User: The target is the ACB domain of human acyl-CoA-binding domain-containing protein 4.

Target sequence: CQKQFQAAVSVIQNLPKNGSYRPSYEEMLRFYSYYKQATMGPCLVPRPGFWDPIGRYKWDAWNSLGKMSREEAMSAYITEMKLVAQKVID

Starting nanobody, numbered sequentially along the chain: EVQLVESGGGLVQPGGSLRLSCAASGFTFSDYEMSWVRQAPGKGLEWIGRIDPRGITSYNPSLQSLVTISRDNSKNTLYLQMNSLRAEDTATYYCARDDFYTDKPLYWGQGTTVTVSS

Folding the sequences together gives this model.
Amino acid sequence: CQKQFQAAVSVIQNLPKNGSYRPSYEEMLRFYSYYKQATMGPCLVPRPGFWDPIGRYKWDAWNSLGKMSREEAMSAYITEMKLVAQKVID
Amino acid sequence: EVQLVESGGGLVQPGGSLRLSCAASGFTFSDYEMSWVRQAPGKGLEWIGRIDPRGITSYNPSLQSLVTISRDNSKNTLYLQMNSLRAEDTATYYCARDDFYTDKPLYWGQGTTVTVSS
């Protein structure tokens, strides 16, 4: 699970720079949230202030995962990566 | 090859204003969150703010009243407007393309130097 997770992270981080596929903002937030949950666990930091709306979007996505375990978050990331990889192939 | 080229720096007097530009190429500019970061001589990097693909901005709270970040996706250009400049704003200013997934900048420009001196 850990090795598959790290491979999936590498795939997402290295999507072709000039490729035709770009994840939607919602897909990007799902990857962000699973990454944070998998690497740092449940969200225990305070929500960012109003001056940081981008940070608030990211925090809300991470916080919405609640008590999802690190292993569940790794699996969710891998699953989402496979869905995105299918879209690139298609 | 991702390229980010900053311009617009120079010498400005205290209280003055300056607009920096960052020309982007080698990627689909409109899809990426972009940041401005600065480094004063002998100091570490200081994040100024960021702008996402939809034009939503986030700022360092200590600089929020002094700076405005904007983008022109039709020109592949990122802007930083600075007002009421002080000697402490003397720095090299960099634009960066952020890594949304890890909260870390992935690509940086070479920088443009702003000197605030009377």
């Amino acid at each position: 699970c850990q090795k598959q997770f790290q491979a999936a992270v590498s795939v997402i981080q290295n999507l072709p720079k000039n490729g035709s596929y770009r994840p939607s903002y919602e897909e990007m937030l799902r990857f962000y949230s699973y990454y944070k949950q998998a690497t740092m666990g449940p969200c225990l930091v305070p929500r960012p202030g109003f001056w940081d709306p981008i940070g608030r979007y990211k925090w809300d996505a991470w916080n919405s995962l609640g008590k999802m375990s690190r292993e569940e978050a790794m699996s969710a990331y891998i699953t989402e990566m496979k869905l995105v990889a299918q879209k690139v192939i298609d | 090859e991702v390229q980010l080229v900053e311009s617009g720096g120079g010498l400005v007097q205290p209280g003055g204003s300056l607009r920096l530009s960052c020309a982007a190429s080698g990627f689909t500019f409109s899809d990426y969150e972009m940041s401005w970061v600065r480094q004063a001589p002998g100091k570490g990097l200081e994040w100024i703010g960021r702008i996402d693909p939809r034009g939503i901005t986030s700022y360092n709270p200590s600089l929020q009243s002094l700076v405005t970040i904007s983008r022109d996706n039709s020109k592949n250009t990122l802007y930083l407007q600075m007002n009421s400049l002080r000697a402490e704003d003397t720095a090299t200013y960099y634009c960066a393309r952020d890594d949304f997934y890890t909260d870390k900048p992935l690509y940086w420009g070479q920088g443009t130097t702003v000197t605030v001196s009377s």

Expert: The structures and binding effects described here may be plausible, but all are computed rather than measured.

User: What are the binder swaps I56V, Y59I, F100I and T102Q likely to do to binding?

Expert: Diminish it, by prediction. Neither the starting design, our template, nor this CDR2 and CDR3 variant docks reliably, so contacts cannot explain why.

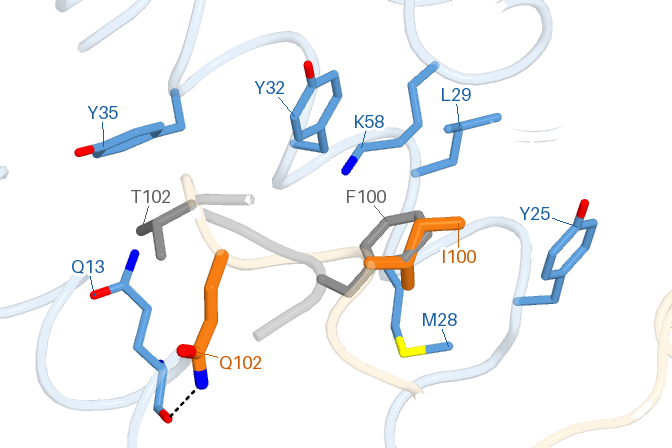
F100I and T102Q, with old side chains gray, new ones orange and target residues, including Tyr25, Tyr32 and Tyr35, blue. These views use one predicted model apiece and draw its polar contacts as dashes; some don't hold up in repeat predictions, and the text doesn't count them.

User: Is the binder improved by E33D, D52Y, R97E and D99V?

Expert: It appears not; predicted binding worsens. These swaps span all three CDRs and alter several charges, but yield no trustworthy pose to interpret.

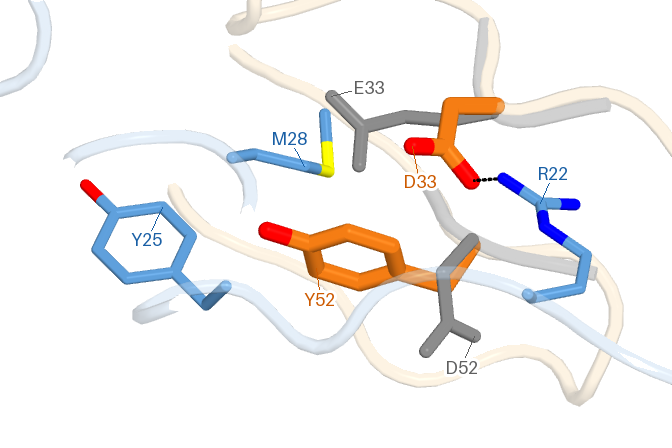
E33D and D52Y with target Arg22, Tyr25 and Met28, the old binder laid onto the new pose.

User: Should R50T, T57V, F100D and D103V make it bind worse than the template?

Expert: Yes, worse in the prediction. CDR2 loses a positive charge and CDR3 an aromatic ring, but the placement remains uncertain.

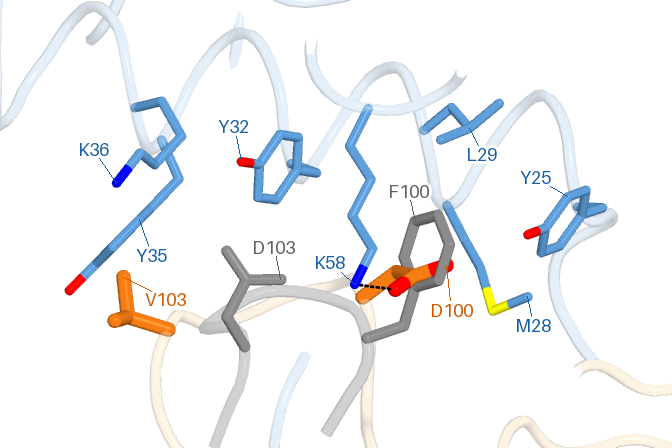
F100D and D103V with target Tyr32, Lys36 and Lys58.

User: What are Y32W, D52F, I56M and Y101W likely to do?

Expert: They are expected to weaken binding. The added aromatic bulk does not settle the binder onto a site.

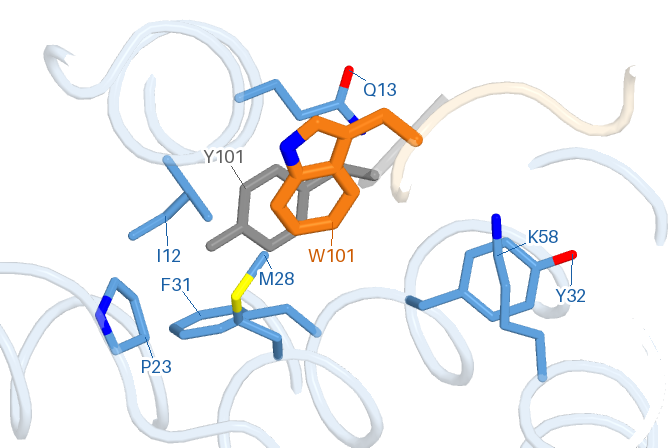
Y101W with target Ile12, Met28 and Phe31.

User: Is the binder improved by F100Y alone?

Expert: It appears not; modelled binding worsens. The only addition is a hydroxyl, so this position may prefer a nonpolar ring, though no dependable pose supports that.

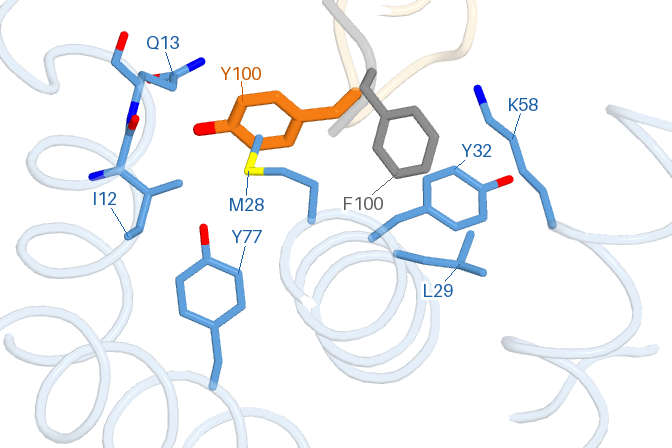
F100Y with target Met28, Leu29 and Tyr32.

User: Should the variant with I56M, T57I, S58A and D103Y bind worse?

Expert: Yes, it is predicted to trail the template. The loops become more hydrophobic without finding a convincing fit.

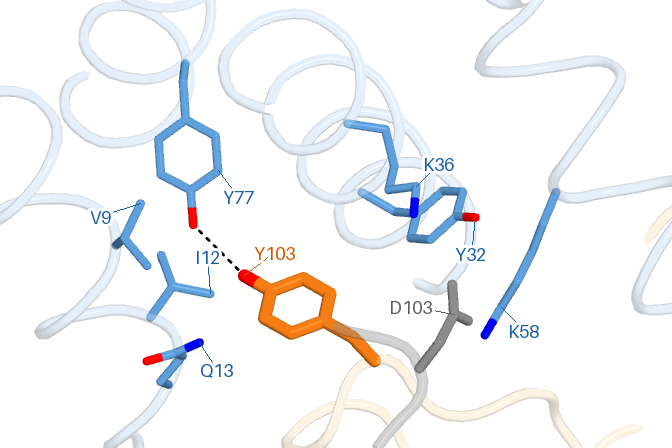
D103Y with target Tyr32, Lys36 and Lys58.

User: What's T57K likely to do to binding?

Expert: Likely nothing, according to the prediction. The extra positive charge in CDR2 leaves the docking unresolved, and the starting design remains the template.

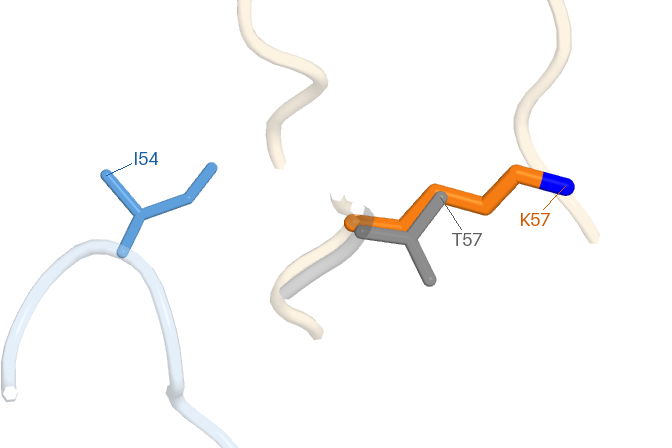
T57K with target Ile54.

User: Is the binder improved by M34L in CDR1 with D99N, K104E and L106D in CDR3?

Expert: It appears so; predicted binding improves, and this becomes the template. A credible pose emerges, with binder Asn99 grazing target Gln13 and the other new residues making no lasting target contact. The swaps may act through loop shape or overall charge, but none can be credited alone.

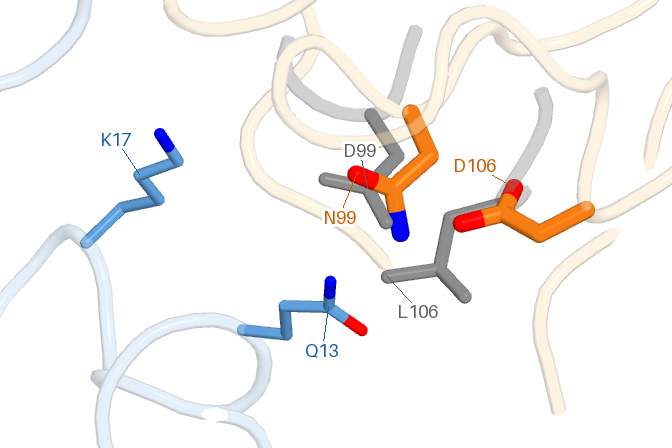
D99N and L106D with target Gln13 and Lys17.

User: Binder Ser58, in CDR2, nestles against target Asp52 and Ile54, hydrogen bonding to the former and to the latter's backbone. Should the S58Y variant bind worse?

Expert: Yes, its computed binding is worse, and the pose becomes unreliable. Tyrosine keeps a hydroxyl but holds it much farther out, on a ring that is probably too big for this spot.

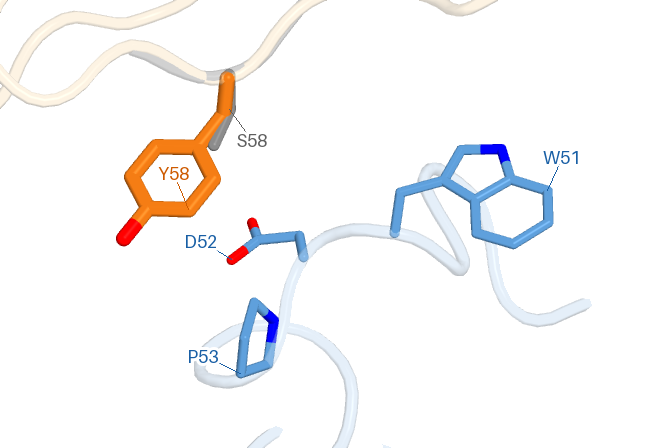
S58Y with target Trp51, Asp52 and Pro53, the old binder laid onto the new pose.

User: Binder Asp31 rests on target Lys17, and binder Arg54 on target Tyr25. In CDR3, Asn99 grazes target Gln13, while Tyr101 lies against target Ile12, Gln13, Met28 and Phe31. What are D31N, R54K, N99D and Y101F likely to do?

Expert: Likely little; predicted binding is about the same, so the template stays. Binder Asn31 and Lys54 only skim the target, but Asp99 forms a salt bridge with target Lys17, and Phe101 keeps the old ring's partners and adds target Tyr32. CDR1 gains hydrogen bonds to the target backbone, while binder Tyr59 loses its backbone bond to target Trp51. The gains and losses may cancel.

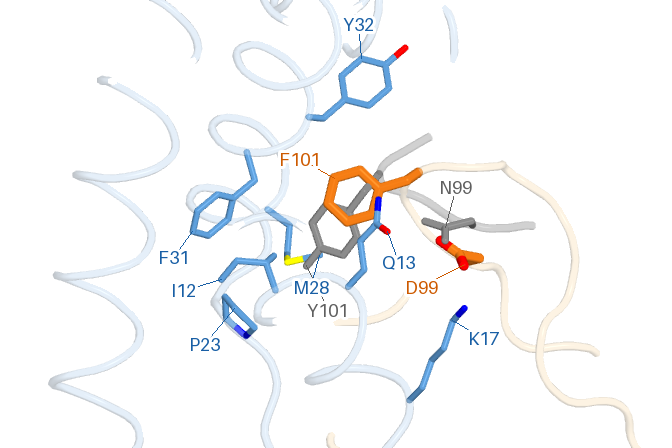
Y101F and N99D with target Ile12, Lys17 and Phe31.

User: Binder Asp52 leans on target Ile54. Is the template improved by D52N, along with R54K, N99D and Y101F again?

Expert: It appears not; predicted binding worsens and no clear pose remains. The shared swaps are tolerated in the previous round, so suspicion falls on neutralizing binder Asp52, although the absence of D31N could also matter.

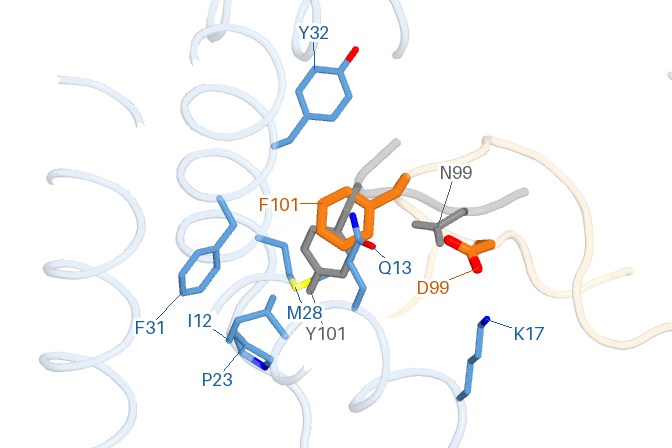
Y101F and N99D with target Gln13, Lys17 and Met28.

User: Binder Phe29 and Leu34, in CDR1, have no stable hold on the target. Should F29I and L34M, with N99D and Y101F, make binding worse?

Expert: No, it is expected to stay about level, and the template is kept. Binder Asp99 has no consistent partner, while Phe101 covers the same patch plus target Tyr32 and Tyr35. Binder Asp103 and Thr102 lose contact with those tyrosines, perhaps offsetting that gain. The hydroxyl of binder Tyr101 looks dispensable.

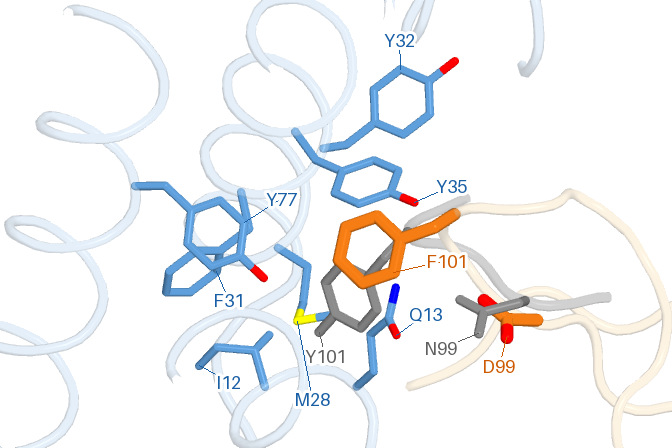
Y101F and N99D with target Phe31, Tyr32 and Tyr35.

User: Like Phe29, binder Pro105 in CDR3 makes no regular target contact. What are F29V and P105Y likely to do?

Expert: Enhance binding, by prediction, and both are carried into the template. Neither new residue engages the target steadily, but hydrogen bonds appear from the binder's Ser30 backbone to target Arg22 and from binder Asp52 to target Tyr25. The benefit is probably indirect, through how the loops sit.

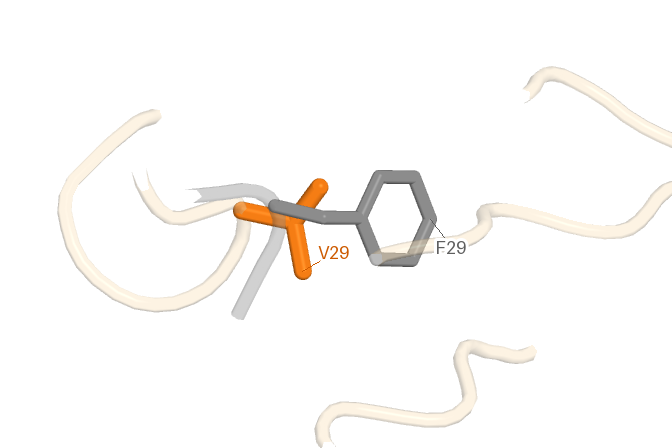
F29V, with no target residue close enough to draw.

User: Binder Glu33, in CDR1, forms a salt bridge with target Lys58. Is the binder improved by E33D?

Expert: It appears so; modelled binding improves, making this the template. The shorter Asp33 gives up the bridge and just brushes target Ile54. Binder Asp31 and Tyr32 now settle against target Lys17, and binder Arg54 hydrogen bonds to target Tyr25, though the previous round's new bonds disappear. Shortening the side chain may let its neighbors seat better, outweighing the salt bridge.

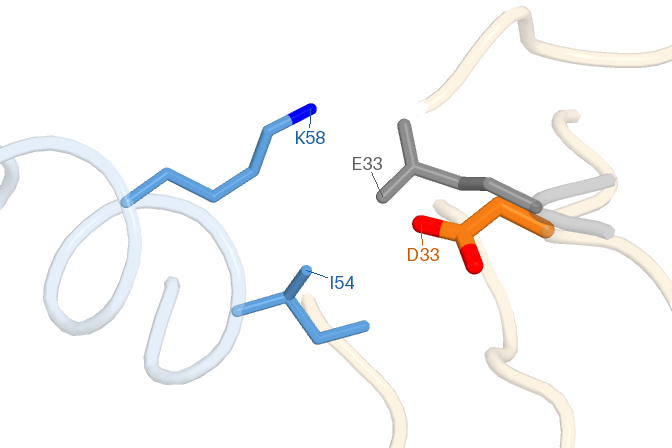
E33D with target Ile54 and Lys58.

User: Binder Asp33 brushes target Ile54, Asn99 skims target Gln13 and Lys58, and binder Val29 and Glu104 lack steady partners. Should V29I, D33E, N99D and E104K make binding worse?

Expert: Yes, predicted binding falls below the template's. Binder Glu33 regains its bridge to target Lys58, Asp99 hydrogen bonds to target Gln13, and Lys104 grazes target Tyr35, while Ile29 stays unengaged. However, the packing against target Lys17 and the hydrogen bond to target Tyr25 are lost, which may cost more than the new polar contacts return.

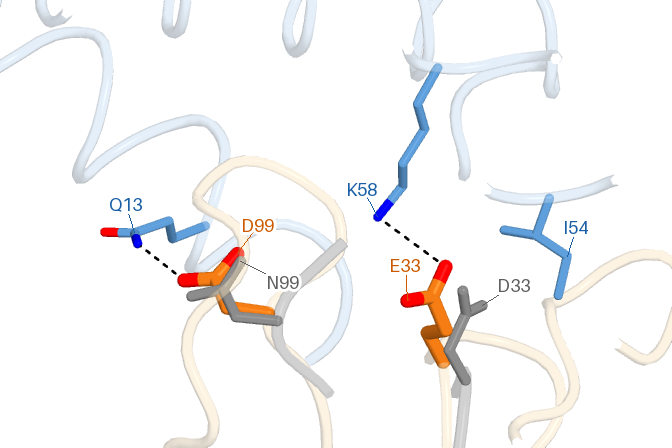
N99D and D33E with target Gln13, Ile54 and Lys58.

User: Binder Thr57 lightly touches target Trp51, Pro53 and Ile54, and binder Tyr59 bonds backbone to backbone with that tryptophan. What are T57V and Y59F likely to do?

Expert: They are predicted to diminish binding. Binder Phe59 keeps the backbone bond and now presses on target Trp51, while Val57 remains peripheral. But binder Ile56 comes off target Ile54, and binder Arg54 loses its hydrogen bond to target Tyr25. Removing both hydroxyls may shift CDR2 unfavorably.

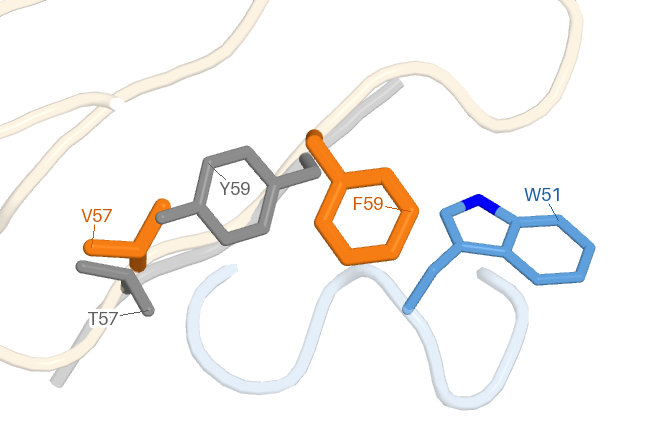
Y59F and T57V with target Trp51.

User: Binder Tyr101 covers the patch around target Met28 and Phe31, and Thr102 meets target Tyr35, while binder Leu34 and Glu104 are unengaged. Is the binder improved by L34M, Y101P, T102I and E104K?

Expert: It appears not; computed binding is far worse, with no dependable pose. Y101P is the likeliest cause, since proline removes the aromatic ring and constrains the backbone, but this round does not isolate it.

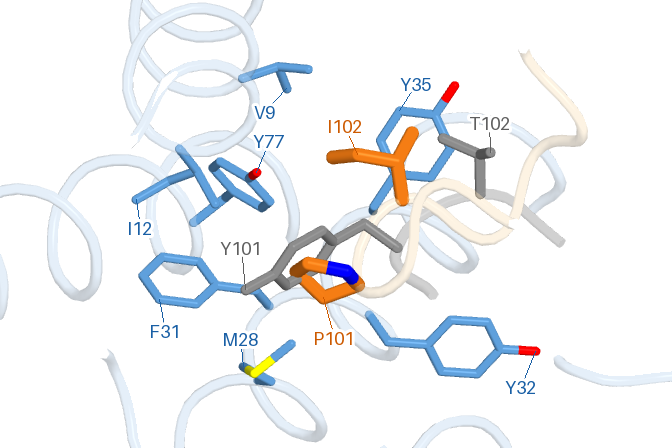
Y101P and T102I with target Met28, Phe31 and Tyr35.

User: Binder Asp52 and Ser58 sit against target Ile54, Arg54 bonds to target Tyr25, and Asn99 makes only glancing contact. Should the variant with D52V, R54I, S58Y and N99D bind worse?

Expert: Yes, far worse by prediction, and it cannot be placed reliably. S58Y is already harmful alone in an earlier template, and replacing charged CDR2 residues with branched hydrophobic ones may compound the damage.

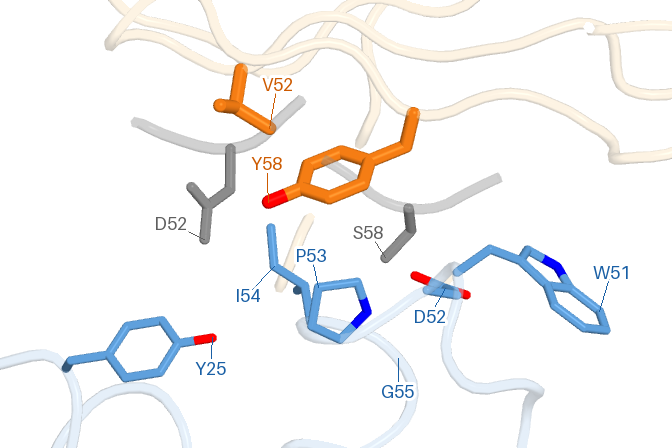
S58Y and D52V with target Tyr25, Asp52 and Ile54.

User: Binder Val29 and Glu104 have no steady partners, and Asp33 and Asn99 only skim the target. What are V29F, D33E, N99D and E104K likely to do?

Expert: Greatly diminish predicted binding. Binder Glu33 merely grazes target Ile54 and Lys58, and Asp99 hydrogen bonds to target Gln13. The packing against target Lys17 and the bond to target Tyr25 again vanish. This differs from the earlier V29I combination only in having phenylalanine at binder position 29, so bulk there seems to deepen the loss, perhaps by reshaping CDR1.

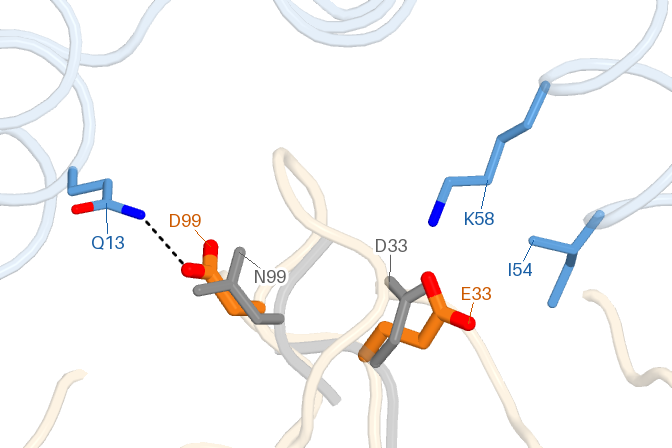
N99D and D33E with target Gln13, Ile54 and Lys58.

User: Which design comes out best?

Expert: The template carrying F29V, E33D, M34L, D99N, K104E, P105Y and L106D. It is predicted to bind far better than the start, with moderate confidence in its interface.

Its sequence: EVQLVESGGGLVQPGGSLRLSCAASGFTVSDYDLSWVRQAPGKGLEWIGRIDPRGITSYNPSLQSLVTISRDNSKNTLYLQMNSLRAEDTATYYCARDNFYTDEYDYWGQGTTVTVSS

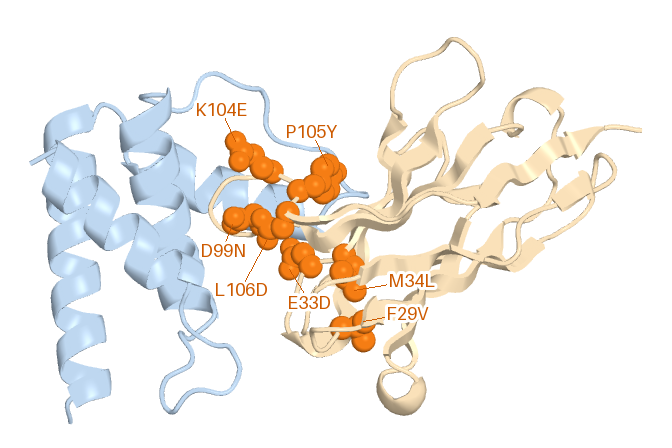
The final complex, with the target pale blue, the binder pale orange and side chains that differ from the start as orange spheres.

User: What does this target want from a binder?

Expert: The predictions favor aromatic rings at binder positions 100 and 101, lying on the target's helices around Met28. Phenylalanine is preferred to tyrosine at 100, while either seems acceptable at 101. Beside them, binder Thr102 meets target Tyr35, and an acidic Asp103 pairs with target Lys36 and Lys58.

In CDR2, they favor a small hydrogen-bonding Ser58, with binder Asp52 and Ile56 against target Ile54. Binder Arg50 forms a salt bridge with target Asp52, Arg54 bonds to target Tyr25, and the Tyr59 backbone holds target Trp51. In CDR1, Asp31 and Tyr32 rest on target Lys17, apparently helped by a short Asp33, and a modest side chain at 29 fares better than a ring.

The predictions disfavor bulk at binder position 58 and, less certainly, proline at 101 or stripping polar groups from CDR2. Every retained swap touches the target lightly or not at all, so they favor keeping the main contact residues and adjusting the positions around them.